# Interface edits in a minibinder against a Siah2-like ubiquitin ligase

The starting design is a helical, 71-residue minibinder that lays its second and third helices against the target, E3 ubiquitin-protein ligase Siah2-like isoform X1 from Coccinellini.

Target sequence, possibly a single domain: MGGQTEPSYLELLTCTICYTYMNNYVKLCILGHSVCNDCCINMKTCPYCRSPFSKTRNRNLEQLLSAFPPQNPSSSELIKNENLKCPKCRTLMDDRIVLCGGGHSICIKCVRGLHQCVLCPKLICYRRNFLLERLIEKLKAPRNPNGLAQLQAHILKSLEMLVWFLGLSSLLKYTMYIL

Starting design: SRIERYLKRLEKIRKKYEGAKSMESQLERIKRLNKILVEYLAEEDKFSEEDKKKFRKALKENVIQILKALQ

Predicted starting complex, target first:
């Protein structure tokens, strides 16, 4: 029974490079990894996948970060946040989340047949918003009410850059199963 | 040499956390490895392919140890 606490979302909202809350601009690489602007300006390529950075900002994440202080948000606060809702279907995003050239996120199923973004004149670019996908996945996951699961999630998030650099993504998936 | 500085840092971390079992210690190790990786990537184009391979090998040894400790 123990005390019930919210899952930790804060590790997803914290930069794994500088270890600070991403409460400023958040840049996207061409594949869809998010990096805080301060770290991005000192890099030639994405530290996760070595792809170039684009000019695109992660608009949904920036707006969400500005709505919360650098503390762990509750699941109920996140579910109500408009930045986690698809602009076409107006429901919480699910499955894969793709980007437009302007940095707006849309469900993969809702983007079918669209040429332009529903929020701006930019084209749908089919890049994924990996960080937003992970946030929603965690929001929907069954609850684990102890701090062990939060520490496990933080470890897995922090390993991503190392695993991508070394080409060990299958081992990370295996570790996620075991953990 | 410049690559040897990175290799020494990676080996120091490997030894420091050898036998460490707690998730907290592994998280601290990961944070240190990430810092090294970011610094390395900022100047990676200055290294030979042989040096890049040495760096990847030393980093991989650390990461494999982390994954085993977490099982």
């Amino acid at each position: 029974m123990g005390g019930q606490t919210e899952p930790s979302y804060l590790e997803l909202l914290t930069c794994t490079i500088c270890y600070t809350y991403m409460n400023n601009y958040v840049k996207l690489c061409i594949l869809g990894h998010s990096v805080c602007n301060d770290c991005c300006i000192n890099m030639k390529t994405c530290p996760y996948c070595r792809s170039p950075f684009s000019k695109t900002r992660n608009r949904n994440l920036e707006q969400l970060l500005s709505a919360f202080p650098p503390q762990n948000p509750s699941s109920s606060e996140l579910i109500k946040n408009e930045n986690l809702k698809c602009p076409k279907c107006r429901t919480l995003m699910d499955d894969r989340i793709v980007l437009c050239g302007g940095g707006h996120s849309i469900c993969i199923k809702c983007v079918r047949g669209l040429h332009q973004c529903v929020l701006c004149p930019k084209l749908i670019c089919y890049r994924r918003n990996f960080l937003l996908e992970r946030l929603i996945e965690k929001l929907k996951a069954p609850r684990n009410p102890n701090g062990l699961a939060q520490l496990q999630a933080h470890i897995l998030k922090s390993l991503e850059m190392l695993v991508w650099f070394l080409g060990l993504s299958s081992l990370l998936k295996y570790t996620m199963y075991i953990l | 040499s410049r690559i040897e500085r990175y290799l020494k840092r990676l080996e120091k971390i490997r030894k420091k956390y050898e036998g460490a079992k707690s998730m907290e210690s592994q998280l601290e190790r990961i944070k240190r490895l990430n810092k090294i990786l970011v610094e390395y990537l900022a100047e990676e184009d200055k290294f030979s392919e042989e040096d890049k391979k040495k760096f990847r090998k030393a980093l991989k040894e650390n990461v494999i140890q982390i994954l085993k400790a977490l099982q």

Binder helix 2 runs from M23, beside target L151 and I155, to E44, which forms a salt bridge with target R50. Helix 3 helps cover target L162, F165 and L166. All structures and binding effects described here come from computation rather than experiment. Each design is made from and compared with the reference, the best design so far.

Design 1. E44R/F55H is predicted to weaken binding greatly. In the reference, binder E44 pairs with target R50 and binder F55 rests on target F165, but the edited binder cannot be placed reliably. Arginine may repel R50, and histidine may be too polar a partner for F165.

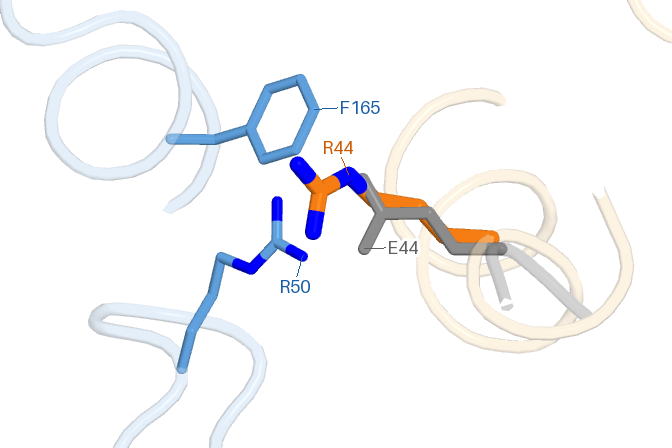
Binder edit E44R, overlaid on the reference pose near target R50 and F165, with the old side chain gray, the new one orange and target residues blue. Each close-up shows one of several predicted models, with close polar atoms joined by dashes; only those that persist from model to model count as bonds in the text.

Design 2. L37K/L59V is predicted to be harmful. Binder K37 keeps target F165 but loses M161 and L162, while binder V59 keeps target L166 but loses L162 and F165. Adding a charge and shortening a side chain probably leave this hydrophobic patch poorly covered.

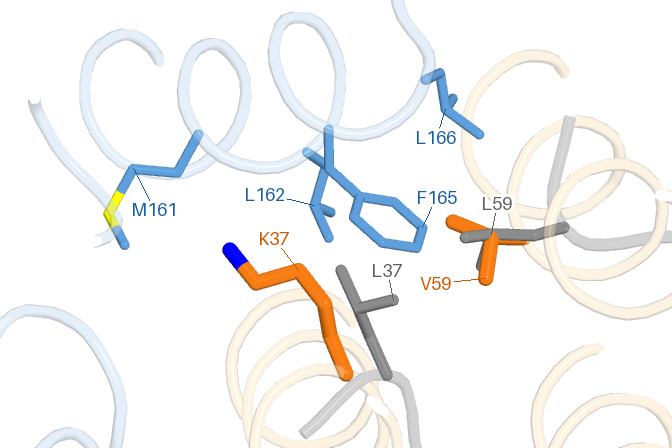
Binder edits L37K/L59V with target M161, L162, F165 and L166.

Design 3. For M23R/L33R, the prediction is much weaker binding. Binder M23 originally lies against target L148, L151, Q152 and I155, and binder L33 against target L162. No dependable pose emerges with the arginines, plausibly because charges are costly to bury against these mostly nonpolar surfaces.

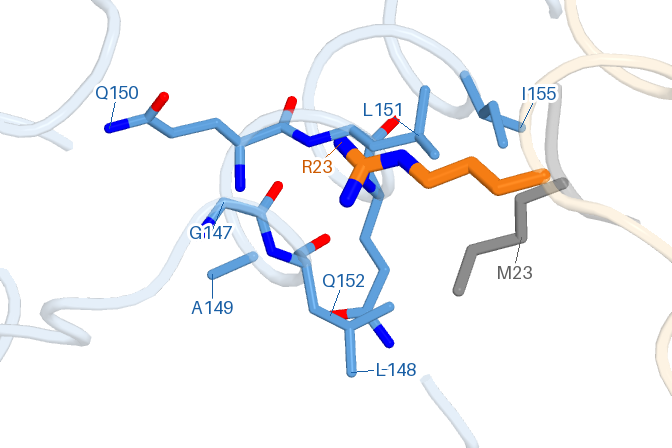
Binder edit M23R, overlaid on the reference pose near target L148, L151, Q152 and I155.

Design 4. I30W/K31L is predicted to be very harmful. In the reference, binder I30 meets target S158 and L159, and binder K31 contacts target Y19, partly through a backbone hydrogen bond. The new arrangement is uncertain. Tryptophan may be too bulky here, although its effect cannot be separated from the leucine's.

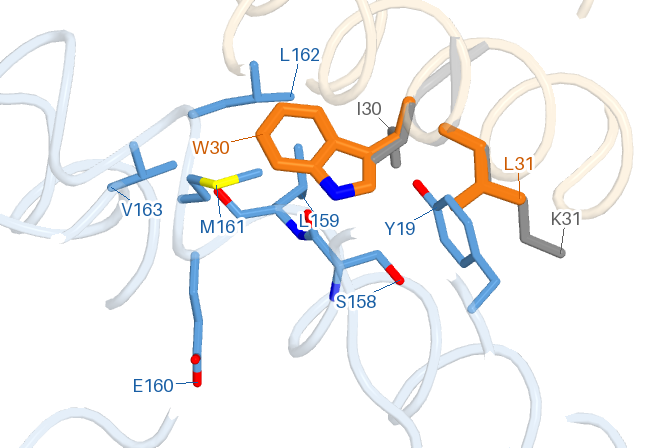
Binder edits I30W/K31L, overlaid on the reference pose near target Y19, S158 and L159.

Design 5. L41M/R56K is predicted to strengthen binding. Binder M41 retains the leucine's contacts with target P47 and F165 and adds M43 and R50. Binder K56 gives up a hydrogen bond to the target F165 backbone, but touches both F165 and L166 and avoids the arginine's close approach to positively charged target R50. Elsewhere, binder N34 gains a hydrogen bond to the target T16 backbone and leaves M161, while binder D45 loses its salt bridge with target K44. Wider packing by the flexible methionine and reduced repulsion could each contribute. Both edits carry forward into the new reference.

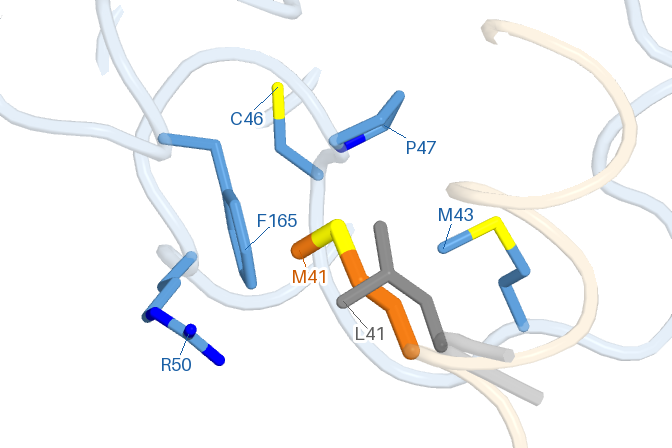
Binder edit L41M with target M43, C46, P47, R50 and F165.

Design 6. K15E/F47L is predicted to be harmless, with binding about unchanged. Neither binder position, one in helix 1 and one in a loop, steadily contacts the target before or after, which likely explains the tolerance. Binder L67 gains contact with target T175, but the edits are not kept.

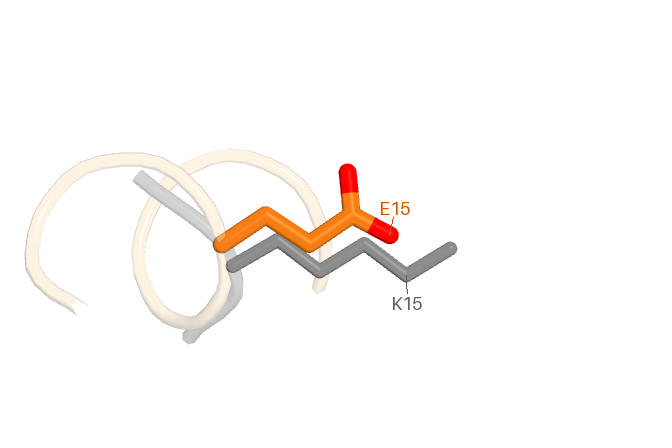
Binder edit K15E, with no target residue near enough to be drawn.

Design 7. L27V/I30H sharply weakens predicted binding. In the reference, binder L27 sits against target L151, H154 and I155, and binder I30 against target S158 and L159. The new contacts cannot be assigned with confidence. Valine may reach too little of the target helix, and histidine may fit poorly where an aliphatic side chain sat.

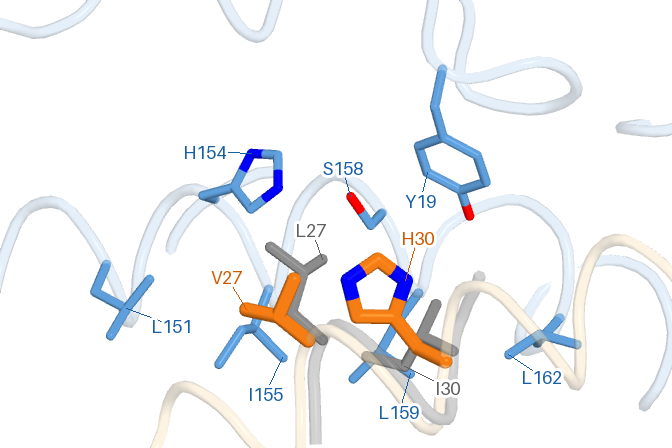
Binder edits L27V/I30H with target L151, H154, I155, S158 and L159.

Design 8. With E44D/I66V, binding is predicted to weaken. Binder D44 loses the salt bridge to target R50, and binder M41 also loses that neighbor. Binder position 66 only grazes target L159 with either side chain. Aspartate preserves the charge but is one carbon shorter, so insufficient reach is a likely cause.

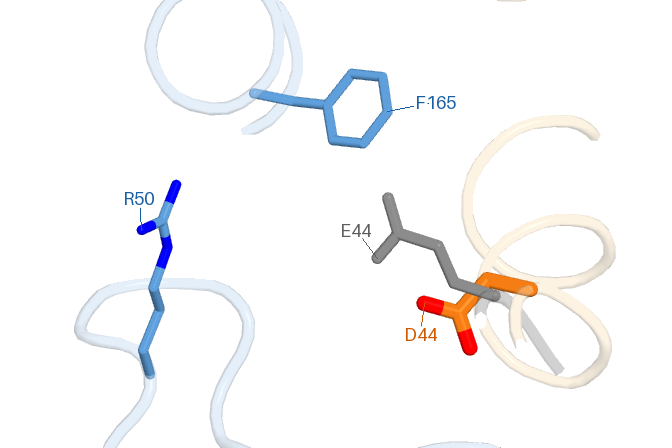
Binder edit E44D with target R50 and F165.

Design 9. L33S/V38L is predicted to be harmful. Binder S33 still touches target L162, while binder L38 keeps target I17 and M43 and trades M161 for C39. Binder N34 regains target M161 but loses its hydrogen bond to T16, and binder M41 parts from target R50. Serine offers less nonpolar surface, and the larger leucine may displace its neighbors.

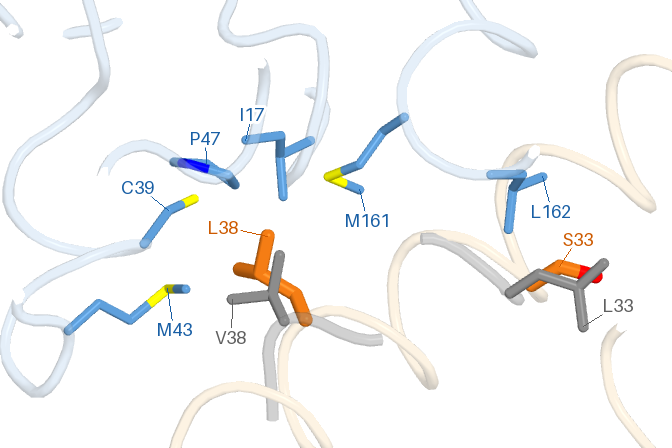
Binder edits L33S/V38L with target I17, C39, M43, M161 and L162.

Design 10. I30A/N34S is predicted to weaken binding severely. Binder A30 merely brushes target S158 and L159, where isoleucine packed, and binder S34 lacks the asparagine's hydrogen bonds to the target backbone at T16 and S158. Binder M41 also loses target R50. Both new side chains seem too short, and added helix 3 contacts with target L159 and T175 apparently do not compensate.

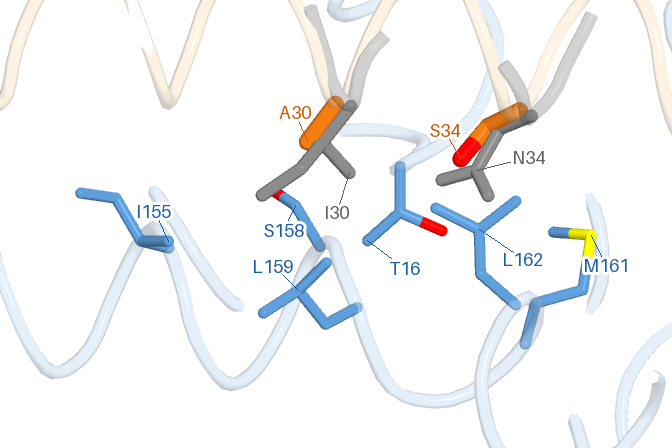
Binder edits I30A/N34S with target T16, S158, L159, M161 and L162.

Design 11. V38L/Y40M is predicted to weaken binding. Binder position 38 still meets target I17, M43 and M161, and position 40 still meets target F165, so these contacts do not explain the result. The cause may be indirect: binder M41 loses target P47 and R50, and binder E44 loses its salt bridge.

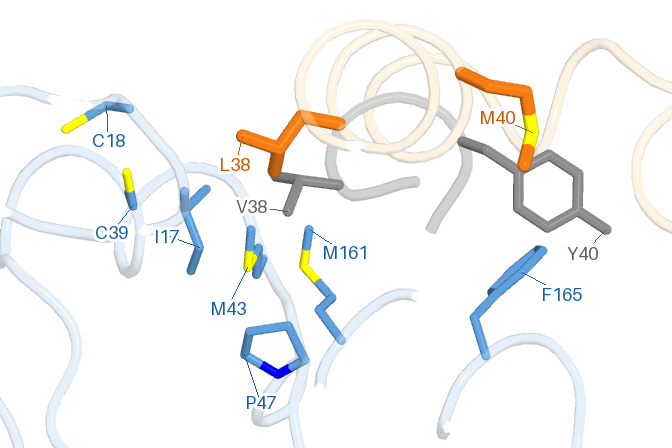
Binder edits V38L/Y40M with target I17, M43, P47, M161 and F165.

Design 12. K31I/I64E is predicted to be helpful. Binder I31 keeps the lysine's contact with target Y19 and adds T16. Binder I64 only skims target L168 and L171, and its glutamate replacement has no steady contact. Binder N34 shifts its packing from target L162 to M161. Isoleucine plausibly fits the target loop better, though glutamate may also suit a position at the interface edge. Both edits join the reference.

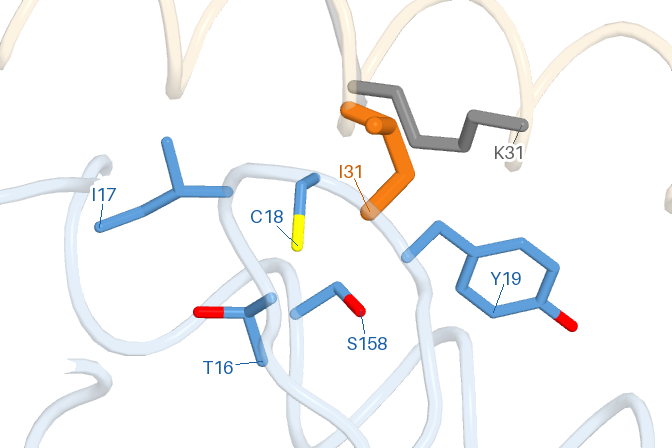
Binder edit K31I with target T16, I17, C18, Y19 and S158.

Design 13. L27A/M41E is predicted to be highly harmful. In the reference, binder L27 spans target Y19, L151, H154 and I155, and binder M41 spans target M43, P47, R50 and F165. The edited binder has no reliable placement. Alanine probably removes much of the packing, while glutamate brings charge into a site that is largely nonpolar despite R50.

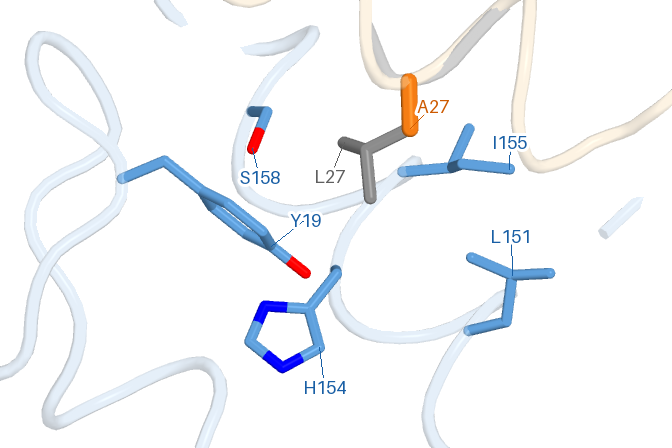
Binder edit L27A, overlaid on the reference pose near target Y19, L151, H154 and I155.

Design 14. I30A/N34S, now made in the updated reference, is again predicted to weaken binding greatly. This time no trustworthy pose results. Binder I31 and E64 apparently cannot make up for removing the isoleucine that meets target S158 and L159 together with the asparagine that links target T16 and S158.

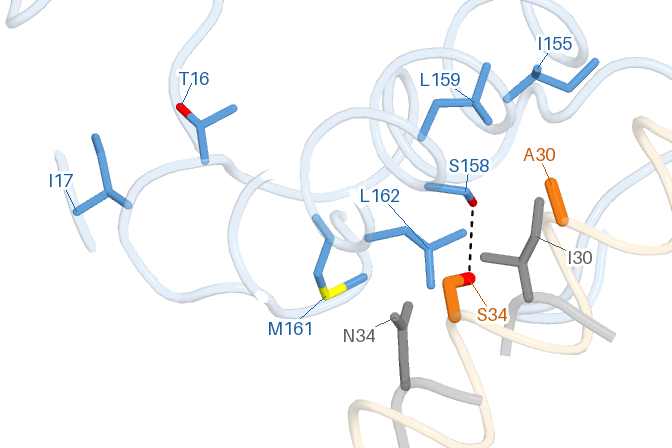
Binder edits I30A/N34S with target T16, I17, S158, L159 and M161.

Design 15. E24D/K56R brings a large predicted loss of binding. Binder position 24 moves from target L151 to N72, while binder R56 keeps target F165 and restores the hydrogen bond to its backbone. Binder L27 and I31 both lose target Y19, and I31 also loses target T16. New contacts from binder L27 and E28 to target L10, Q71 and N72 suggest a shifted pose, which cannot be attributed to either edit alone.

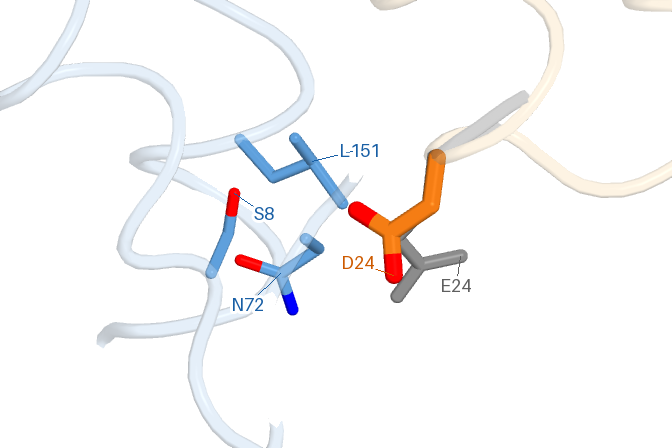
Binder edit E24D, with the earlier binder overlaid on the new pose, near target S8, N72 and L151.

Design 12 is the best overall. It carries K31I/L41M/R56K/I64E and is predicted to bind far more strongly than the start.

Final sequence: SRIERYLKRLEKIRKKYEGAKSMESQLERIIRLNKILVEYMAEEDKFSEEDKKKFKKALKENVEQILKALQ

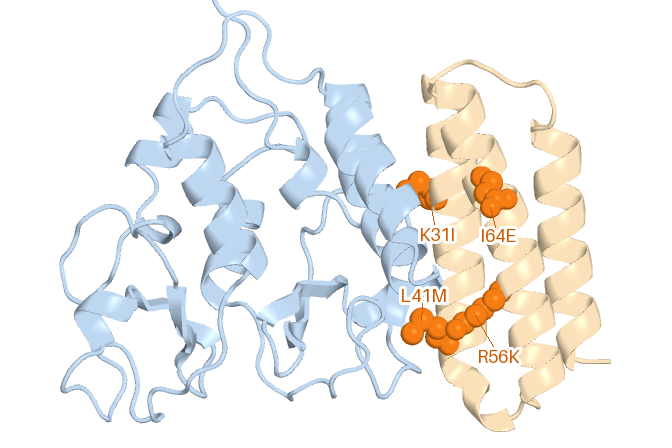
The final complex, with the target pale blue, the binder pale orange and side chains that differ from the start as orange spheres.

Against this target, the predictions favor a long hydrophobic face with a few well-placed polar groups, although paired edits make each single-position preference an inference. Binder M23, L27, I30, L33 and L37 follow the target helix from L151 to F165, while binder F55, L59 and V63 enclose the patch of target L162, F165 and L166. Isoleucine at binder 31, valine at 38 and methionine at 41 extend the packing toward target T16, I17, Y19, M43 and P47.

The favored polar residues are asparagine at binder 34, reaching the target backbone at T16 and S158, glutamate at 44, reaching target R50, and lysine rather than arginine at 56. The predictions disfavor charges within the hydrophobic face, shorter side chains at binder 27, 34 and 44, tiny or aromatic ones at 30, leucine at 38, and positive charge close to target R50.